# Substitutions in a minibinder against a Ryr domain protein

The target is a ryanodine receptor Ryr domain-containing protein.

Target sequence: MKTLAIAMICHSINAAYCLSLGDDSQVAWDDTPETHKQSLIAGVEMHLANPQATPEQSHESWYQQKEAEGWTYGEFKDLEKKEHPCFLPYEELPLEQKAKDYLFRSTVHLMKDLPDVEEYLALADEVKNLREKVQKTAVISPVAIQQAQIALEAAKSVGSSGIAIQYVGRKDQHIDRLYGSNLVFAHGQVRIVPSNIASNLLKHPEFQRSEQQDLNASDSDTQQSDDTLLILDESKKKQEKDDENEALIMDEIDIVQRITDKKSLVEYAKHKYDQSLKLNSSVKTLQDQVVDLIKRFGVV

Starting minibinder: DDDDDDDLLVLASIFIFMETMDPKDAARVLAGLVEYFGHYSPDVSRSIKRLLLRMILAFSERYGFDFFRPLR

Co-folded model of the target and the binder:
Amino acid sequence: MKTLAIAMICHSINAAYCLSLGDDSQVAWDDTPETHKQSLIAGVEMHLANPQATPEQSHESWYQQKEAEGWTYGEFKDLEKKEHPCFLPYEELPLEQKAKDYLFRSTVHLMKDLPDVEEYLALADEVKNLREKVQKTAVISPVAIQQAQIALEAAKSVGSSGIAIQYVGRKDQHIDRLYGSNLVFAHGQVRIVPSNIASNLLKHPEFQRSEQQDLNASDSDTQQSDDTLLILDESKKKQEKDDENEALIMDEIDIVQRITDKKSLVEYAKHKYDQSLKLNSSVKTLQDQVVDLIKRFGVV
Amino acid sequence: DDDDDDDLLVLASIFIFMETMDPKDAARVLAGLVEYFGHYSPDVSRSIKRLLLRMILAFSERYGFDFFRPLR
């Protein structure tokens, strides 16, 4: 993908992130000052040339460009005075501003391998095909919908209402597989995480709650993270539907627990959930496996 | 392979749910997805990257950030 197109996408993601924090002041690319466009382009070029560049280096690239243009620190962004609240050393930035530099890097690397504008325009037909496929799958695979809802719920609580957590352990990086977040922390890295994830991480002595001015800012190429998974906060209408589904699930579990024929349990799993169970398993094992399918996927 | 097809289905489901979200929630969703997939840049399938791009463009168009309009 061309550098200009990547810069425009980076601008869009920054605007989305700002909006998620309640800041709707970002303007369209065409209305963006030329000096700001050049800063975005320079940042993209830096990450393309330096694939291992950290979010700190992304901020430093922006800082050097703005300094050369005569910008100074100001509490409020002022394009006429060339004042910016983020015209600070990276270690002095608020955590939400450090997240912008991380998102910028992530966007560059996700988009760099995509082809030209021509293939990008063809994606419109692909989206229509995916909508149809999801509608068909929602009938066939209640699991995908439930997993999407769990993922949406996890990600919805991240970034704007989270708690700043710092890894202060001795490792160069740490993956939180023990506490279920799947977050990767570099040594001294601060991340904004959901309160439930923060509570789990704070049980471990290598994690601590950080202040806004905690500036240990090593990028560690973020691994898979639960806090990037999305959370769907459904309204009251879904709560009523969920109560009805719970009753159906409990009734079906009762039926399956009364099935003592192994062949019937294997056929049930294959027919209703497209799962191949092993016939050499015990009746209890097969019942537990089918009950787990019902709990995960609902009554089909 | 099969994991990519499952990830595409989950991501497409999220994209559809974003259409019913309030703008601030949809924006948080989009930013979270970009963060999540960004660390697998070498291993993230082209199909997932293409769908993420489509989600970014749809969000941008819906909320007045459509800067790729002249390219269409």

Every structure and every change in binding described here is computed, and none is measured.

## E35A

What happens when the binder's E35, in helix 2, shrinks to alanine?

Predicted binding is stronger, and this design becomes the running best. E35 forms a salt bridge with target R191, whereas A35 rests against target T228 and the binder shifts its pose. A small, uncharged side chain may allow a fit worth more than the lost ion pair.

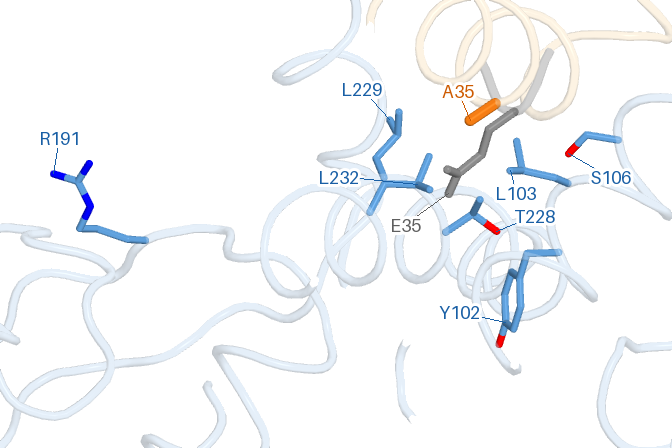
E35A, with the old side chain in gray, the new one in orange, and target residues including R191 and T228 in blue. These views use one predicted model apiece and draw its polar contacts as dashes; a bond that most other predictions lack is treated as absent in the text.

## Y36I

With E35A in place, does it matter if the neighbouring Y36 becomes isoleucine?

Predicted binding is about the same, so Y36 stays. The tyrosine lies against target A155 and V158, while isoleucine keeps only A155. Elsewhere, binder L9 gains target A144. The aromatic ring appears dispensable here.

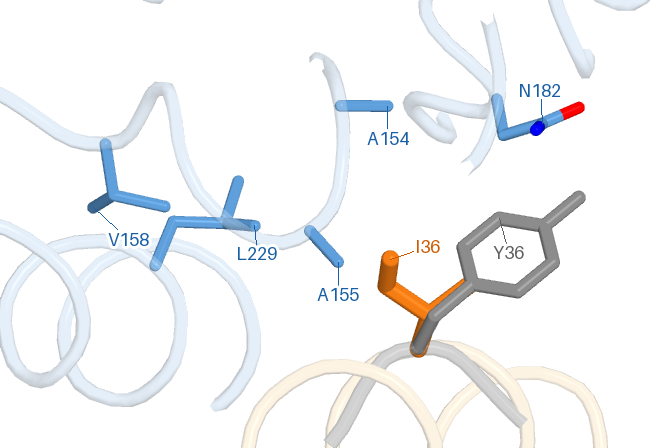
Y36I beside target A154, A155 and V158.

## E19K+R50Y+F65L

How does the binder fare with a charge reversal, a new ring and a smaller loop residue, E19K+R50Y+F65L?

The combination is predicted to destabilize the complex and is dropped. In helix 1, K19 replaces a salt bridge to target R131 with a nearby like charge. In helix 3, Y50 trades a salt bridge to target E126 for wider packing on L114, P115, Y120 and L123. Binder F65 sits on target A15 and Q26, but leucine only grazes Q26. Repulsion and lost contacts are both plausible causes, and this design cannot separate them.

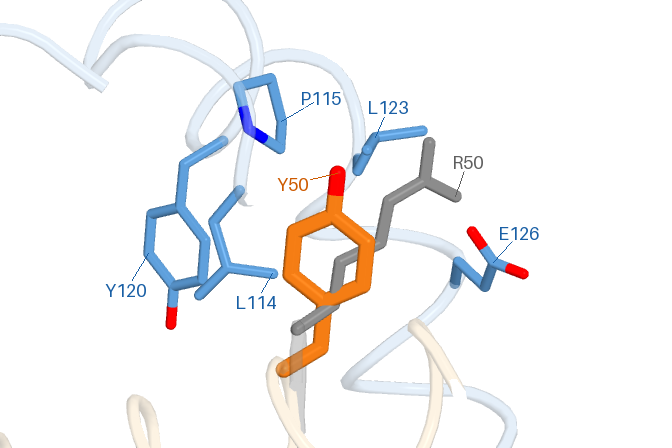
R50Y among target L114, P115, Y120, L123 and E126.

## P23K+A31V+F67L

What follows from P23K+A31V+F67L, two substitutions in helix 2 and one in a loop?

By the model, this design is more likely to bind, and all three join E35A in the running best. Binder A31 touches target L103, while V31 also reaches A16, Y17 and L232. Binder position 23 only brushes target L19, before and after. L67 keeps the phenylalanine's contact with target M8 but loses S12.

Valine's two extra methyl groups may fill spare room in a largely nonpolar pocket. That is an inference, since none of the three is tested alone.

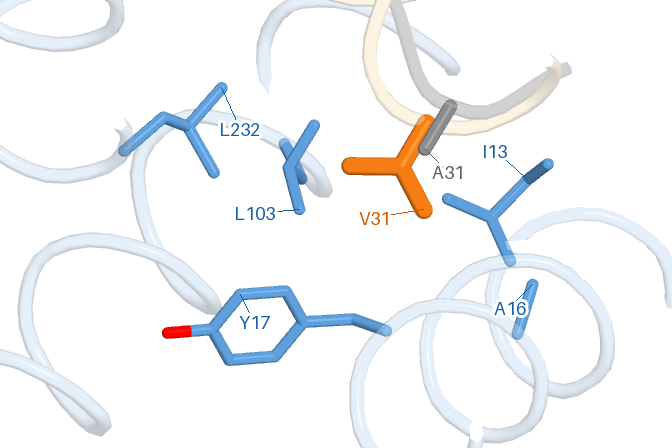
A31V with target I13, A16, Y17, L103 and L232.

## S13L+R50L+P70Q

Does S13L+R50L+P70Q, which places leucines in helices 1 and 3 and glutamine near the binder's end, change anything?

Predicted binding holds about level, and none is kept. Binder S13 skims target V134 and A148, whereas L13 packs against both, plus A138 and A144. L50 gives up target L123 and the E126 salt bridge for L114, P115 and Y120. Position 70 moves from target M8 to D30. The added nonpolar contact may offset the lost ion pair.

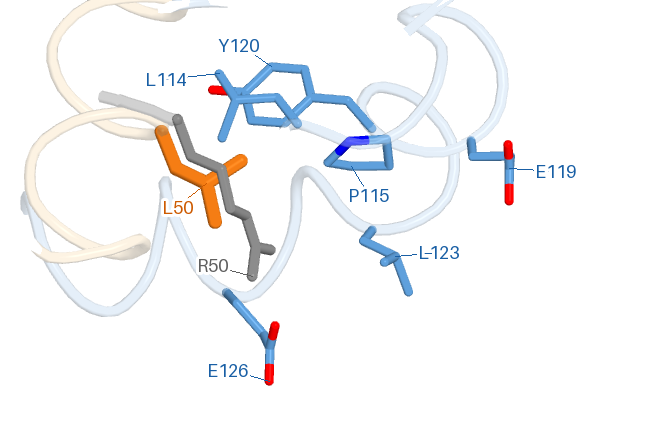
R50L near target L114, P115, Y120 and E126.

## I16Y+V31I+G32W

What is the effect of enlarging three binder side chains with I16Y+V31I+G32W?

The design is about as likely to bind, by the model, and the running best stands. W32 lies against target A155 and L229, where glycine hardly meets A155. However, Y16 keeps target V134 but loses R131, and I31 keeps target A16, Y17 and L103 but loses L232. The extra bulk seems to redistribute contact without a net benefit.

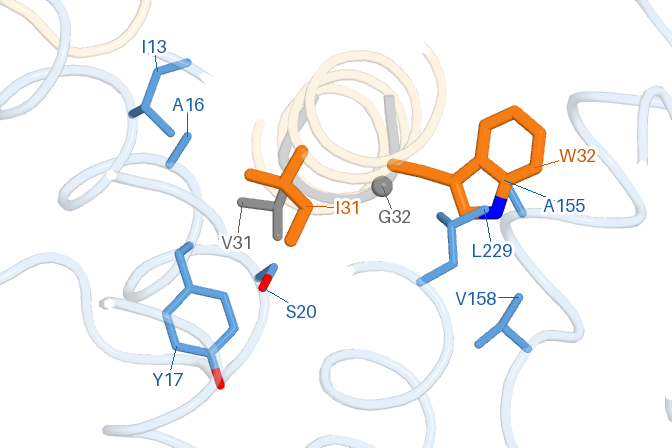
V31I+G32W with target A16, Y17, A155 and L229.

## K24R

Does exchanging one positive residue for another, K24R in helix 2, make a difference?

The predicted stability of the complex is essentially unchanged, so K24 remains. Lysine leans on target S20, and arginine hydrogen-bonds to that residue's backbone, while binder V31 loses target L232. A new hydrogen bond may bring little because its partners must give up bonds to water.

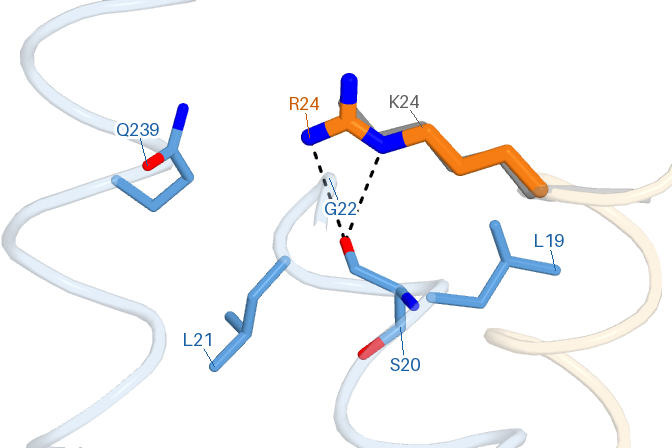
K24R beside target L19, S20, L21 and G22.

## D3I+A27G+Y36K

How does the complex respond to D3I+A27G+Y36K, spread over the binder's first two helices?

Predicted binding stays about where it was, and the set is left behind. Binder position 3 has no lasting target contact with either side chain. A27 sits against target A16 and L19, but glycine scarcely reaches A16. Y36 has no steady partner in the current running best, and K36 hydrogen-bonds to the backbone of target G180. The gain and loss may cancel, or both may be minor.

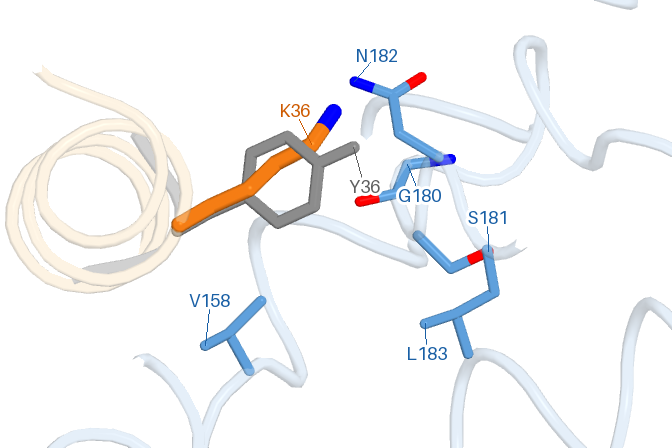
Y36K near target G180, S181 and N182.

## D5R

What does D5R, a charge reversal early in helix 1, do?

It leaves predicted binding much the same and is not adopted. Neither side chain makes a persistent contact with the target, which probably explains the indifference to charge. Binder L53 loses target M1 at no evident cost.

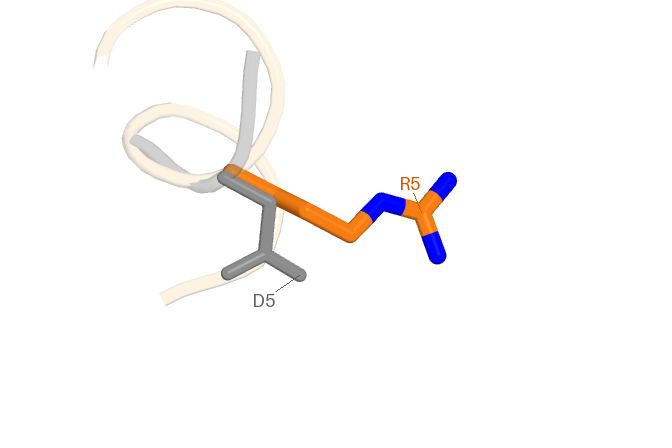
D5R, with no target residue close enough to be drawn.

## L9Y+V34A+S41F

What comes of adding two rings to the binder and trimming a valine, L9Y+V34A+S41F?

Predicted binding is weaker, and the running best is retained. In helix 1, Y9 keeps target V134 and exchanges K133 for S141. In helix 2, position 34 touches the target only lightly either way, with alanine losing I13, and position 41 stays on target H109.

These local changes do not clearly explain the result. Farther away, binder R50 loses its salt bridge to target E126, and binder Y63 loses target A15 and L19. Other contacts form, but the rearrangement may be costly overall.

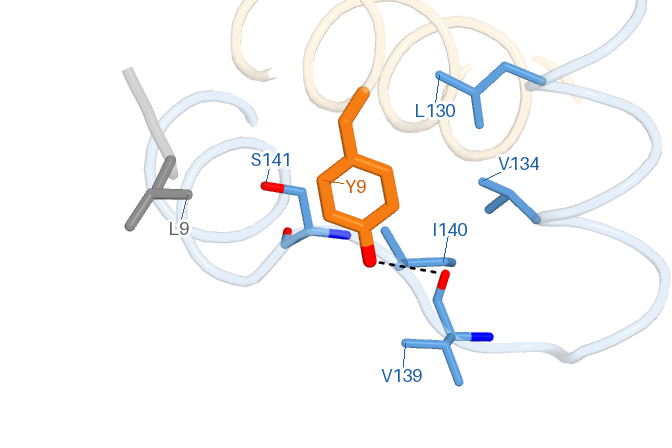
L9Y, with the old binder laid onto the new pose, near target L130, V134 and S141.

## E19Q+Y36M+L57K

Where does E19Q+Y36M+L57K, one substitution in each helix, leave the binder?

The model finds it about equally likely to bind, and nothing is carried forward. Q19 loses the salt bridge and only brushes target R131. M36 makes glancing contact with target I150 and A154, and K57 lies on target Y120 as leucine does, presumably through its hydrocarbon stem. In this combination, at least, the salt bridge from binder E19 is not essential.

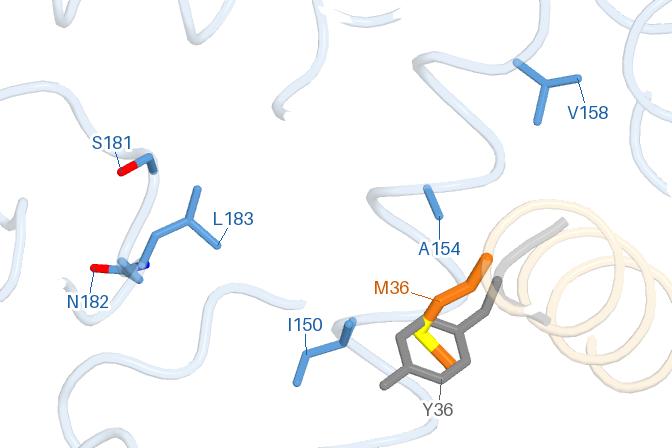
Y36M beside target I150, A154 and V158.

## I14R+I16M+E19A

What if three substitutions all fall in helix 1, as in I14R+I16M+E19A?

This design is less likely to bind, by the model, and is set aside. Binder I14 packs against target A151 and L152, whereas R14 meets A148 instead. M16 retains target V134 but loses R131, and A19 loses the R131 salt bridge without finding another partner. Binder Y63 also loses packing and a hydrogen bond, although binder K23 gains a salt bridge to target D24.

Since the design containing E19Q tolerates losing the R131 bridge, disturbed nonpolar packing may matter more here, though no substitution is isolated.

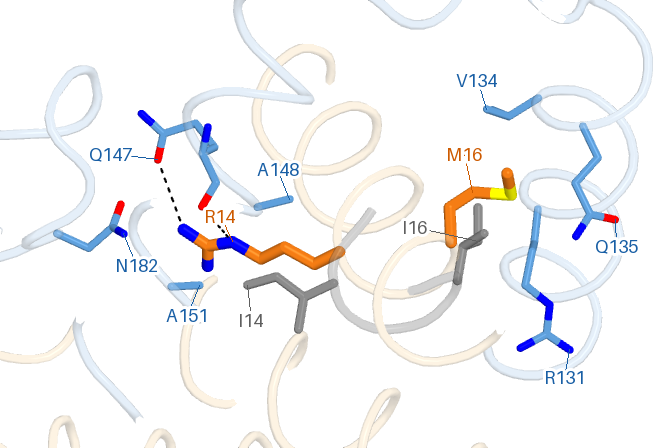
I14R+I16M with target R131, V134, A148 and A151.

## K49D

How does K49D, a charge reversal in helix 3, affect the complex?

Predicted binding is far weaker, so K49 stays. Both side chains contact target L110 and L114, and although binder F37 loses L110, packing hardly explains so large an effect. Charge is a likelier cause. Target D113 is nearby and forms a salt bridge with K49 in the starting design, though not in the running best. Aspartate would put a negative charge near D113 and against two leucines that cannot compensate for it.

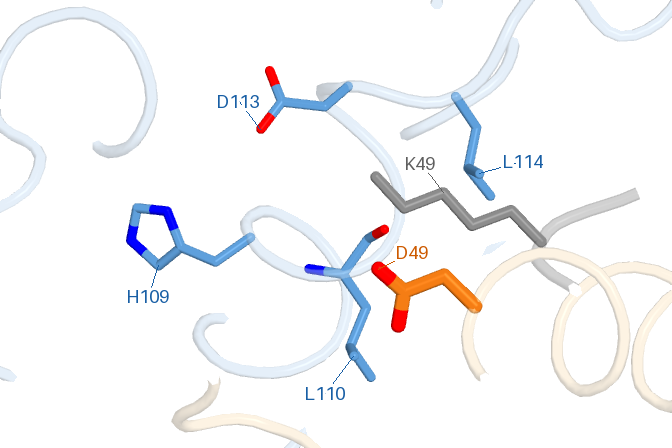
K49D among target H109, L110, D113 and L114.

## G32S

What happens when G32S gives a glycine in helix 2 a small polar side chain?

There is no clear change in predicted binding, and G32 is retained. Serine packs against target A155 and hydrogen-bonds to its backbone, while binder R28 loses target S20 and a few other contacts shift. As in the design containing G32W, closer contact with A155 brings no net gain.

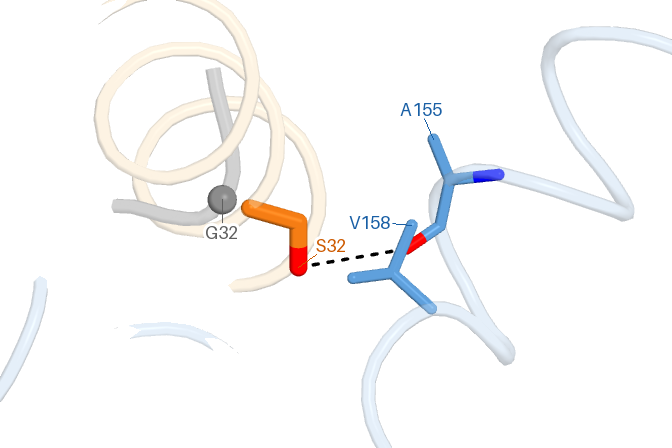
G32S beside target A155 and V158.

## The resulting design and its interface

The overall best is P23K+A31V+E35A+F67L, with far stronger predicted binding than the starting design and a confidently modelled interface.

Its sequence: DDDDDDDLLVLASIFIFMETMDKKDAARVLVGLVAYFGHYSPDVSRSIKRLLLRMILAFSERYGFDLFRPLR

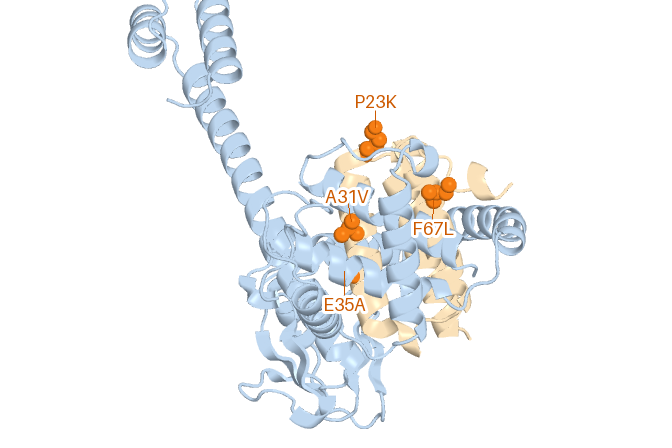
The whole complex, with the target in pale blue, the binder in pale orange and the side chains of P23K+A31V+E35A+F67L as orange spheres.

The predictions favor a broad, mostly nonpolar binder surface. In helix 1, I14 and I16 cover target A151, L152 and V134. In helix 2, V31 fits among target A16, Y17 and L103, and alanine is preferred to glutamate at position 35, the only gain traced to a single substitution. Binder L53 and I56 pack against target I9 and M111, while the rings of binder Y63 and F65 cover target A15 and Q26, although of these four only F65 is varied.

Charge preferences are local. The predictions favor lysine over aspartate at binder position 49 by a wide margin. Binder E19 and R50 complement target R131 and E126, but each can be replaced without net loss in some combinations. Avoid aspartate at 49 above all and, more tentatively, positive residues at 14 or 19 and a smaller side chain at 65. Extra bulk or hydrogen bonds at binder positions 24 and 32, and the alternatives tried at 36, offer no predicted advantage.